# Worked Problems on a Nanobody Interface: a DUF3168 Domain Protein from Burkholderiales

Target, the DUF3168 domain-containing protein: MSVKVIRALLVANRAATDVVPADRIVAGVVPAESALPALSITHISTVPVGALDAAAEFSLVRSRVQVTIIAKDYPGVKSLADIVRRACNFERGLIAGVDVASVMRDTVGPDYQDQAGIHFGSVDFMVTYHEQN

Starting nanobody, numbered straight along the chain: QVQLQESGGGLVQPGGSLRLSCAASGSVSSIFARGWYRQAPGKQREQVATIRGDGTTNYADSVKGRFTISRDNAKNTVYLQMNSLKPEDTAVYYCNALYWYGGLRLDFSWGQGTQVTVSS

In silico complex, binder last:
Amino acid sequence: MSVKVIRALLVANRAATDVVPADRIVAGVVPAESALPALSITHISTVPVGALDAAAEFSLVRSRVQVTIIAKDYPGVKSLADIVRRACNFERGLIAGVDVASVMRDTVGPDYQDQAGIHFGSVDFMVTYHEQN
Amino acid sequence: QVQLQESGGGLVQPGGSLRLSCAASGSVSSIFARGWYRQAPGKQREQVATIRGDGTTNYADSVKGRFTISRDNAKNTVYLQMNSLKPEDTAVYYCNALYWYGGLRLDFSWGQGTQVTVSS
Repeated sequence: MSVKVIRALLVANRAATDVVPADRIVAGVVPAESALPALSITHISTVPVGALDAAAEFSLVRSRVQVTIIAKDYPGVKSLADIVRRACNFERGLIAGVDVASVMRDTVGPDYQDQAGIHFGSVDFMVTYHEQN
Repeated sequence: QVQLQESGGGLVQPGGSLRLSCAASGSVSSIFARGWYRQAPGKQREQVATIRGDGTTNYADSVKGRFTISRDNAKNTVYLQMNSLKPEDTAVYYCNALYWYGGLRLDFSWGQGTQVTVSS
């Protein structure tokens, strides 16, 4: 549910797809043979928001979703982190068939890590949405 | 998740050669990249060479032209061929793997290290 929301937002964003083609914006892990840059979108956790309405056909839930950025250099990681944030942050509405109440970047993700030949970091989002009971 | 074991270190004269091996076990299909690092006494650990799943390699300037990283995917092993060795190459050599921990995040695994000593 939440992973396809984030992927849809990234794939729909021209600034993102100009840098990372849609086939390298992946739900799940990026293959070891993938060209770079690439984006990995993974579900971390889902919690109910407050008390559930047992009489309703839908529940409000909040998922943590992580976008991992893998790039050839530090400026590439940093630039993509900003693009990813701008593509997803403050989004709401019907996205990928999901009724999304909000998408909010979580405070201070990791998380640039400089390794010779491979650079990666991440941006986390809290996706609040309605799921059918 | 991923365990690494280095071998092939030893004592060699200047100008000599050694080949280091790093065998991986455990969740080897989760490996994204492999690398060799070294740490000389009193110095920080430094990158020597890396190899990605697509075969792309990267080398520190101090070893370019003398060292070659390669792999044997059937044995889940990477190698560091070290030629024209110098006393400055004396260090403990570590291999690492960058891998997908739990299918969620990239993380590193490190070997225990193998000593390389270059002296006359």

Every structure and every effect on binding described here is computed, read from a structure prediction model's own scoring of the interface; none is measured.

## CDR3 across the target's strands

Problem: In the starting nanobody, the first current lead, L104 sits in CDR3 and only grazes T42, H43, Q66 and T68 of the target. What does the swap L104H do?

Solution: L104H is predicted to bind more tightly, and it becomes the current lead. H104 now rests against target T42 and I44. A likely reason is that histidine, both polar and aromatic, suits this mixed patch better than a purely greasy leucine.

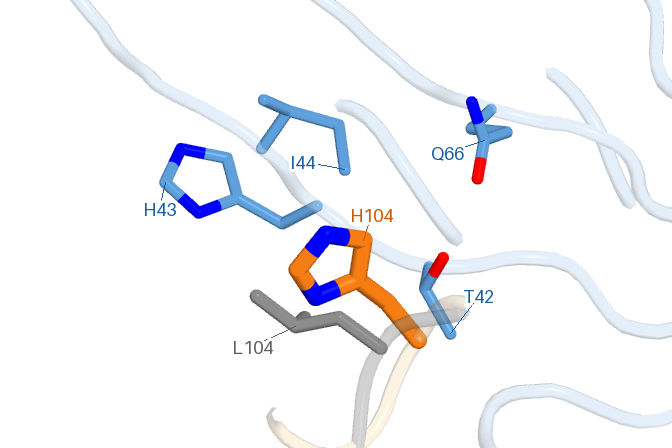
L104H in close-up, with the old side chain in gray, the new one in orange and target residues T42, H43, I44 and Q66 in blue. Throughout, dashed lines are the polar contacts of just the one model drawn; the text follows the consensus of the predictions, so the two can differ.

Problem: Y101, also in CDR3, has no steady contact with the target. Does Y101T matter?

Solution: The swap is predicted to weaken binding, so Y101 stays. T101 makes no steady contact either. Elsewhere, the binder's Y37 gains a contact with target Q115, while H104 loses its contact with I44. That loss may contribute, but the contacts don't really explain the result.

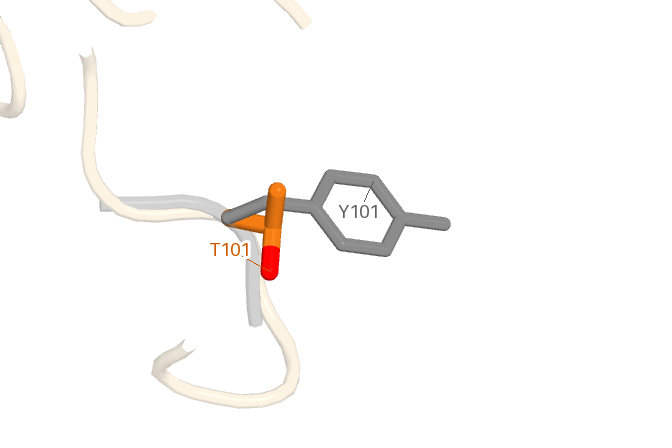
Y101T in close-up, with no target residue close enough to be drawn.

Problem: F108, near the end of CDR3, lies against Q115 and F120 of the target. What follows from F108P?

Solution: F108P is predicted to diminish binding greatly, and the current lead is unchanged. The model cannot place the variant with any confidence, so there are no new contacts to read. Proline has no aromatic ring to cover F120, which probably accounts for some of the damage.

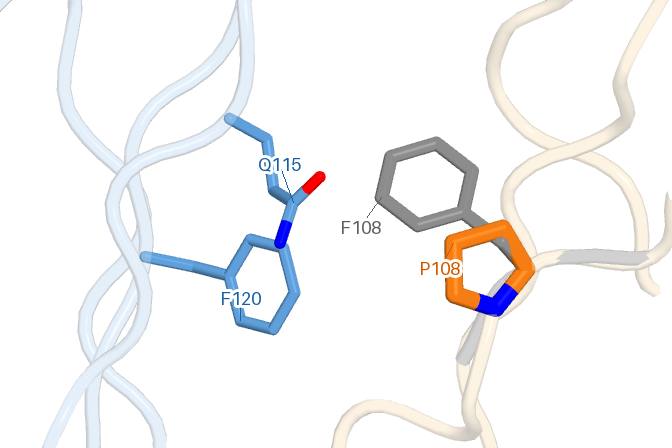
F108P in close-up, the variant laid onto the earlier design's pose, with target residues Q115 and F120.

Problem: L98, at the start of CDR3, is buried against target I118 and F120. How does L98K fare?

Solution: It is predicted to bind far more weakly, and L98 is kept. Again the model offers no trustworthy placement. The likely trouble is charge: lysine brings a positive group to a spot where the target presents two greasy side chains.

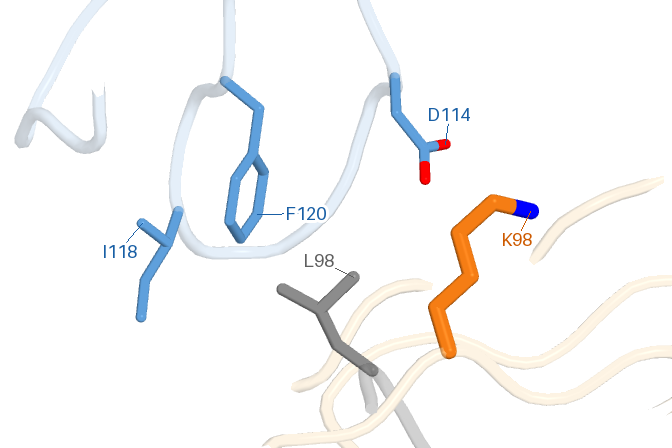
L98K in close-up, with target residues D114, I118 and F120.

## CDR1 beside the base of CDR3

Problem: This round combines R34M + L98V + Y101T. In the current lead, R34 in CDR1 and Y101 have no steady target contact, while L98 covers I118 and F120. What do the three do together?

Solution: Together they are predicted to strengthen binding, and all three are carried forward. M34 just reaches target A116, V98 touches Q115 as well as I118 and F120, and T101 still touches nothing steadily. A33 now meets I118, and N96 hydrogen-bonds to Q115 and to the backbone of A116. Y101T looked unfavorable alone, so the gain may come from the other two swaps or from the combination; this round cannot separate them.

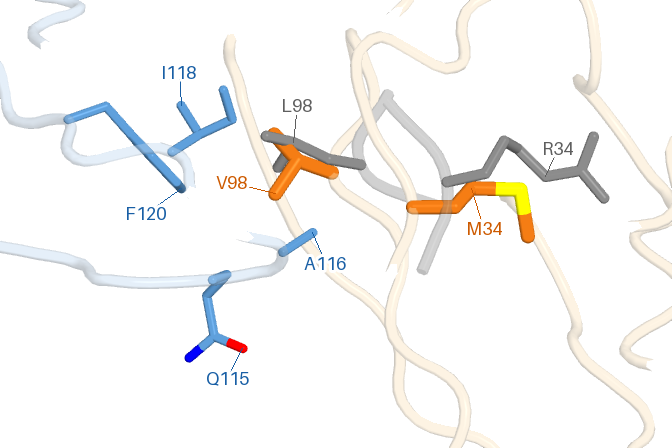
L98V and R34M in close-up, with target residues Q115, A116, I118 and F120.

Problem: S29, in CDR1, has no steady contact with the target. What does S29L change?

Solution: S29L is predicted to boost binding, and L29 joins the current lead. Its own contact is slight, a brush against target V29. More changes elsewhere: H104 moves onto G28 and V29, giving up its packing against T42, and R105 reaches I44. Leucine's greasy side chain plausibly suits V29, though how it would prompt the CDR3 changes is unclear.

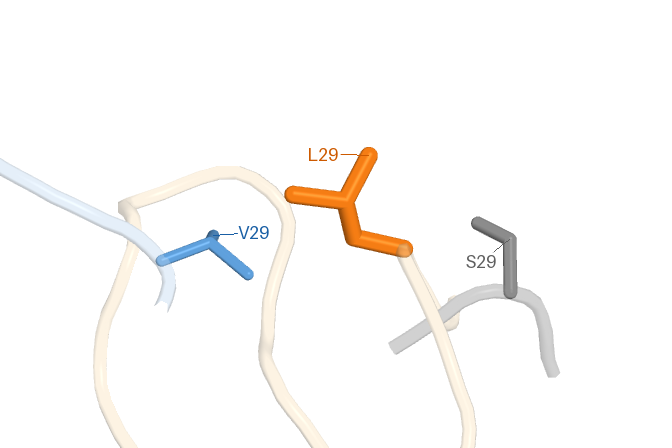
S29L in close-up, the old binder laid onto the new pose, with target residue V29.

Problem: A33, in CDR1, sits against target I118. Would a larger greasy side chain, A33L, cover it better?

Solution: The swap is predicted to weaken binding severely, so A33 remains. No reliable placement emerges. Leucine is as greasy as the site seems to want, so size is the likelier problem: there may be no room for it.

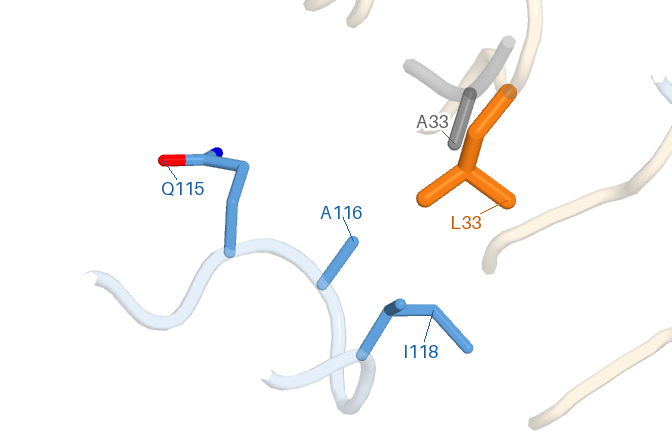
A33L in close-up, with target residues Q115, A116 and I118.

## The base of CDR3, CDR1 and the CDR2 turn

Problem: N96, at the base of CDR3, hydrogen-bonds to target Q115 and to the backbone of A116, and lies against both residues. What does N96R do?

Solution: N96R is predicted to bind much more weakly, and the current lead keeps N96. The model is unsure where the variant sits. Arginine can also form hydrogen bonds, but it is longer and charged, and probably fits poorly where a compact polar side chain was held.

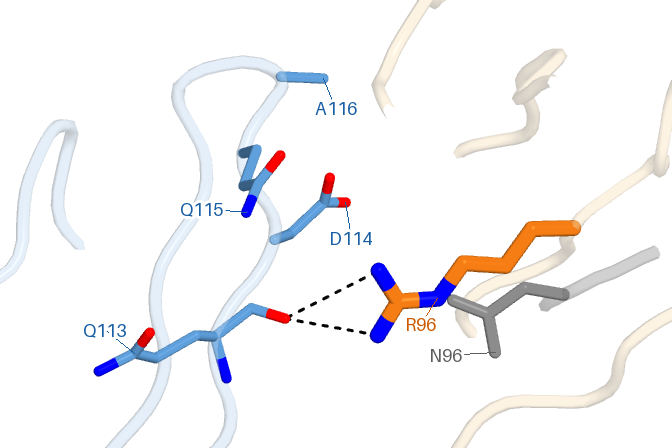
N96R in close-up, with target residues Q113, D114, Q115 and A116.

Problem: G35, in CDR1, comes only just within reach of target A116. What does G35S bring?

Solution: Binding is predicted to weaken, and G35 stays. S35 does make a fuller contact with A116, but other binder residues lose theirs: F32 with V30, T50 with A116, and W110 with Q115. The added bulk may shift the neighbors, costing more than the new contact returns.

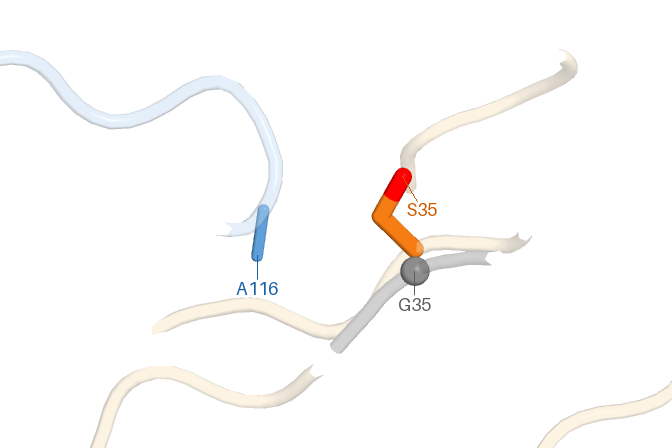
G35S in close-up, with target residue A116.

Problem: G53, in CDR2, has a marginal contact with target A32. What is the effect of G53N?

Solution: G53N is predicted to diminish binding sharply; the lead is unaltered. The pose is too uncertain to supply new contacts. Asparagine adds a side chain where glycine has none, so crowding near A32 is a reasonable guess.

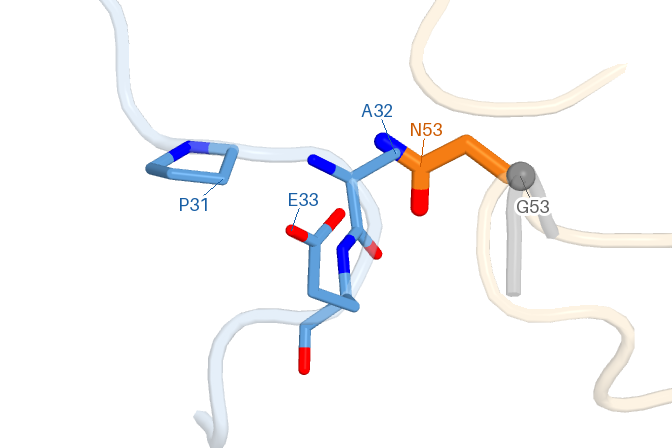
G53N in close-up, the variant laid onto the earlier design's pose, with target residues P31, A32 and E33.

## Combined swaps along CDR3

Problem: Consider V98I + H104R + F108N. V98 covers Q115, I118 and F120 of the target; H104 lies against G28 and V29, and its backbone hydrogen-bonds to T42; F108 rests on Q113 and Q115. How does the trio score?

Solution: The trio is predicted to bind far more weakly and is dropped. I98 keeps all of V98's contacts. R104 has only loose contacts with V29, T42 and H43, and N108 keeps Q115 alone. F32 loses V30, A33 loses I118, and N96 loses its hydrogen bond to Q115. The weakened contacts at 104 and 108 make those swaps the likelier culprits, but the blame cannot be divided.

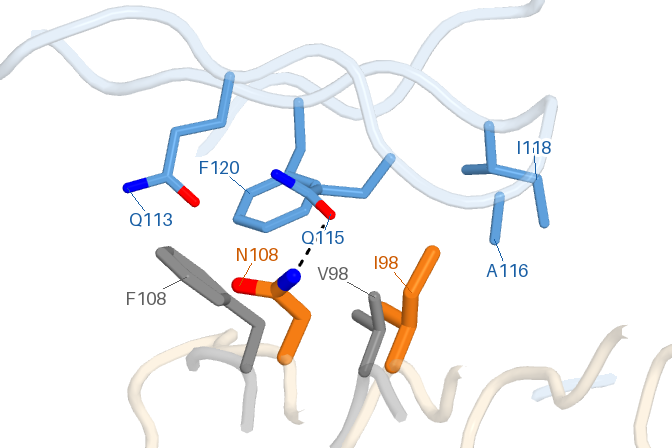
V98I and F108N in close-up, with target residues Q113, Q115, A116, I118 and F120.

Problem: Now take T101D + H104G + F108P. T101 has no steady target contact, while H104 and F108 hold the contacts just described. What happens?

Solution: Binding is predicted to fall heavily, and the current lead stands. None of the three new residues is placed dependably. F108P did similar harm by itself on an earlier lead, so it may account for much of this; the shares of T101D and H104G remain unknown.

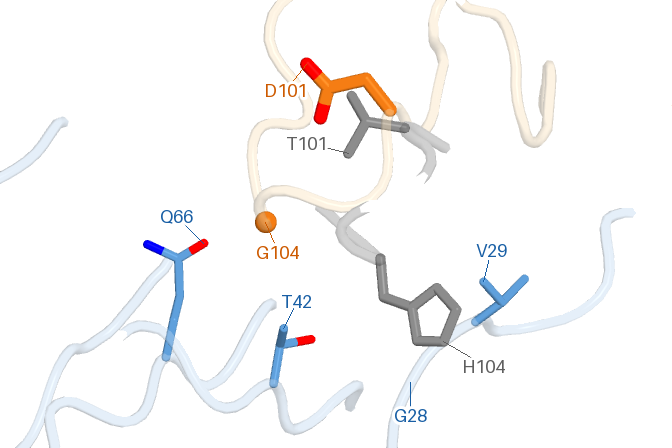
H104G and T101D in close-up, the variant laid onto the earlier design's pose, with target residues G28, V29, T42 and Q66.

## The CDR2 edge and the end of CDR3

Problem: D54, in CDR2, sits against E33 of the target, acid beside acid. What does D54G do?

Solution: D54G is predicted to leave binding about the same, so it is not adopted. G54 has faint contacts with A32 and E33. T50 gains G117, while R52 loses I118. Removing a negative charge beside E33 might have been expected to help, but any such benefit seems to be offset.

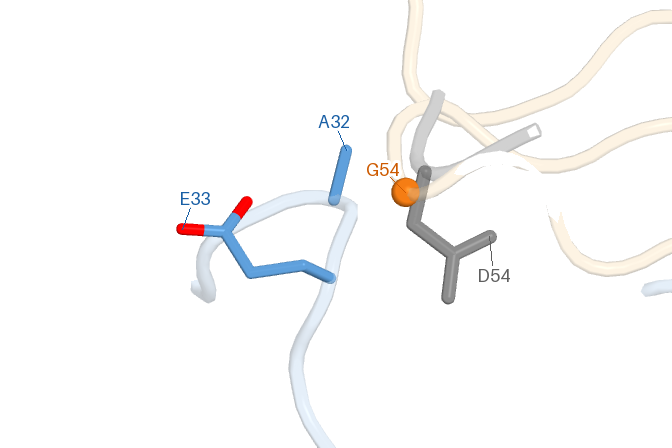
D54G in close-up, with target residues A32 and E33.

Problem: L106, in CDR3, covers T68, I70 and F120 of the target. Is L106I, equal in size and greasiness, an even exchange?

Solution: L106I is predicted to weaken binding greatly, and L106 stays. I106 keeps only F120. Losses elsewhere include F32 against V30 and two side-chain hydrogen bonds to the target's backbone, from Y37 to G117 and from R52 to A32. Since the two residues differ mainly in shape, shape probably matters here.

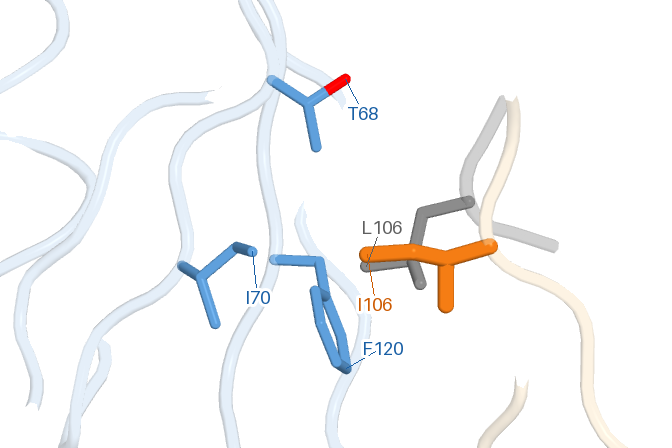
L106I in close-up, with target residues T68, I70 and F120.

Problem: F108 now lies against Q113 and Q115 of the target. Does F108P fare differently on the current lead than on the earlier one?

Solution: It does not: F108P is again predicted to bind far more weakly, with no dependable placement. Loss of the aromatic ring remains a fair explanation on both leads.

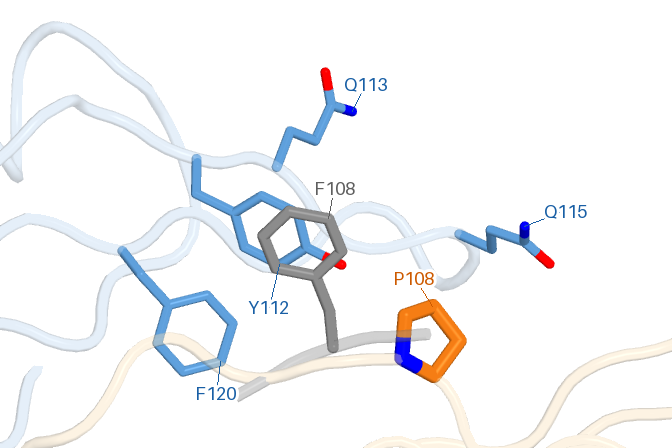
F108P in close-up, with target residues Y112, Q113, Q115 and F120.

## The whole interface

The best design overall is the current lead with S29L, R34M, L98V, Y101T and L104H, predicted to bind far more tightly than the starting nanobody.

Final nanobody: QVQLQESGGGLVQPGGSLRLSCAASGSVLSIFAMGWYRQAPGKQREQVATIRGDGTTNYADSVKGRFTISRDNAKNTVYLQMNSLKPEDTAVYYCNAVYWTGGHRLDFSWGQGTQVTVSS

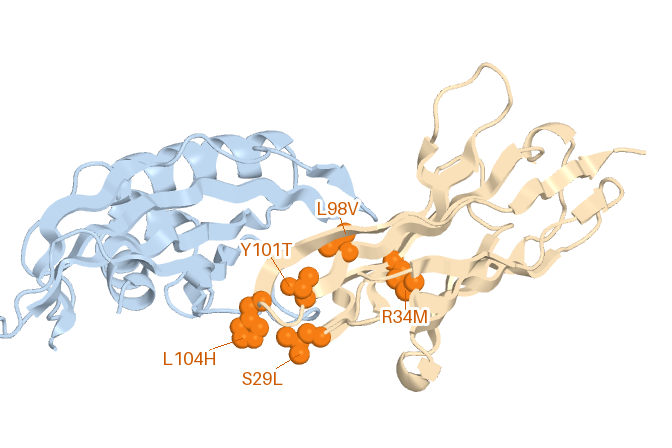
The whole final complex, with the target in pale blue, the binder in pale orange and the side chains that differ from the start as orange spheres.

## What this target wants from a binder

The predictions favor a greasy core laid over the target's strands. Position 98 wants a medium-sized, uncharged greasy side chain: leucine and valine both serve, while lysine does not. Position 106 wants leucine specifically, and 108 an aromatic ring; avoid proline there. F32 and W100 cover V30 and I70 in the final model, though neither was varied.

Beside this core, N96 should stay a compact polar residue that can hydrogen-bond to Q115 and A116. Positions 33, 35 and 53 favor the small residues already present, and added bulk is predicted to cost binding at each.

At the rim, histidine is favored over leucine at 104, and leucine over serine at 29. Arginine and glycine at 104 appear only in losing combinations, so their own effects are unsettled. Position 54 tolerates either aspartate or glycine. Position 101 calls for caution: threonine weakens one lead alone yet belongs to a winning combination, and its contacts do not say why.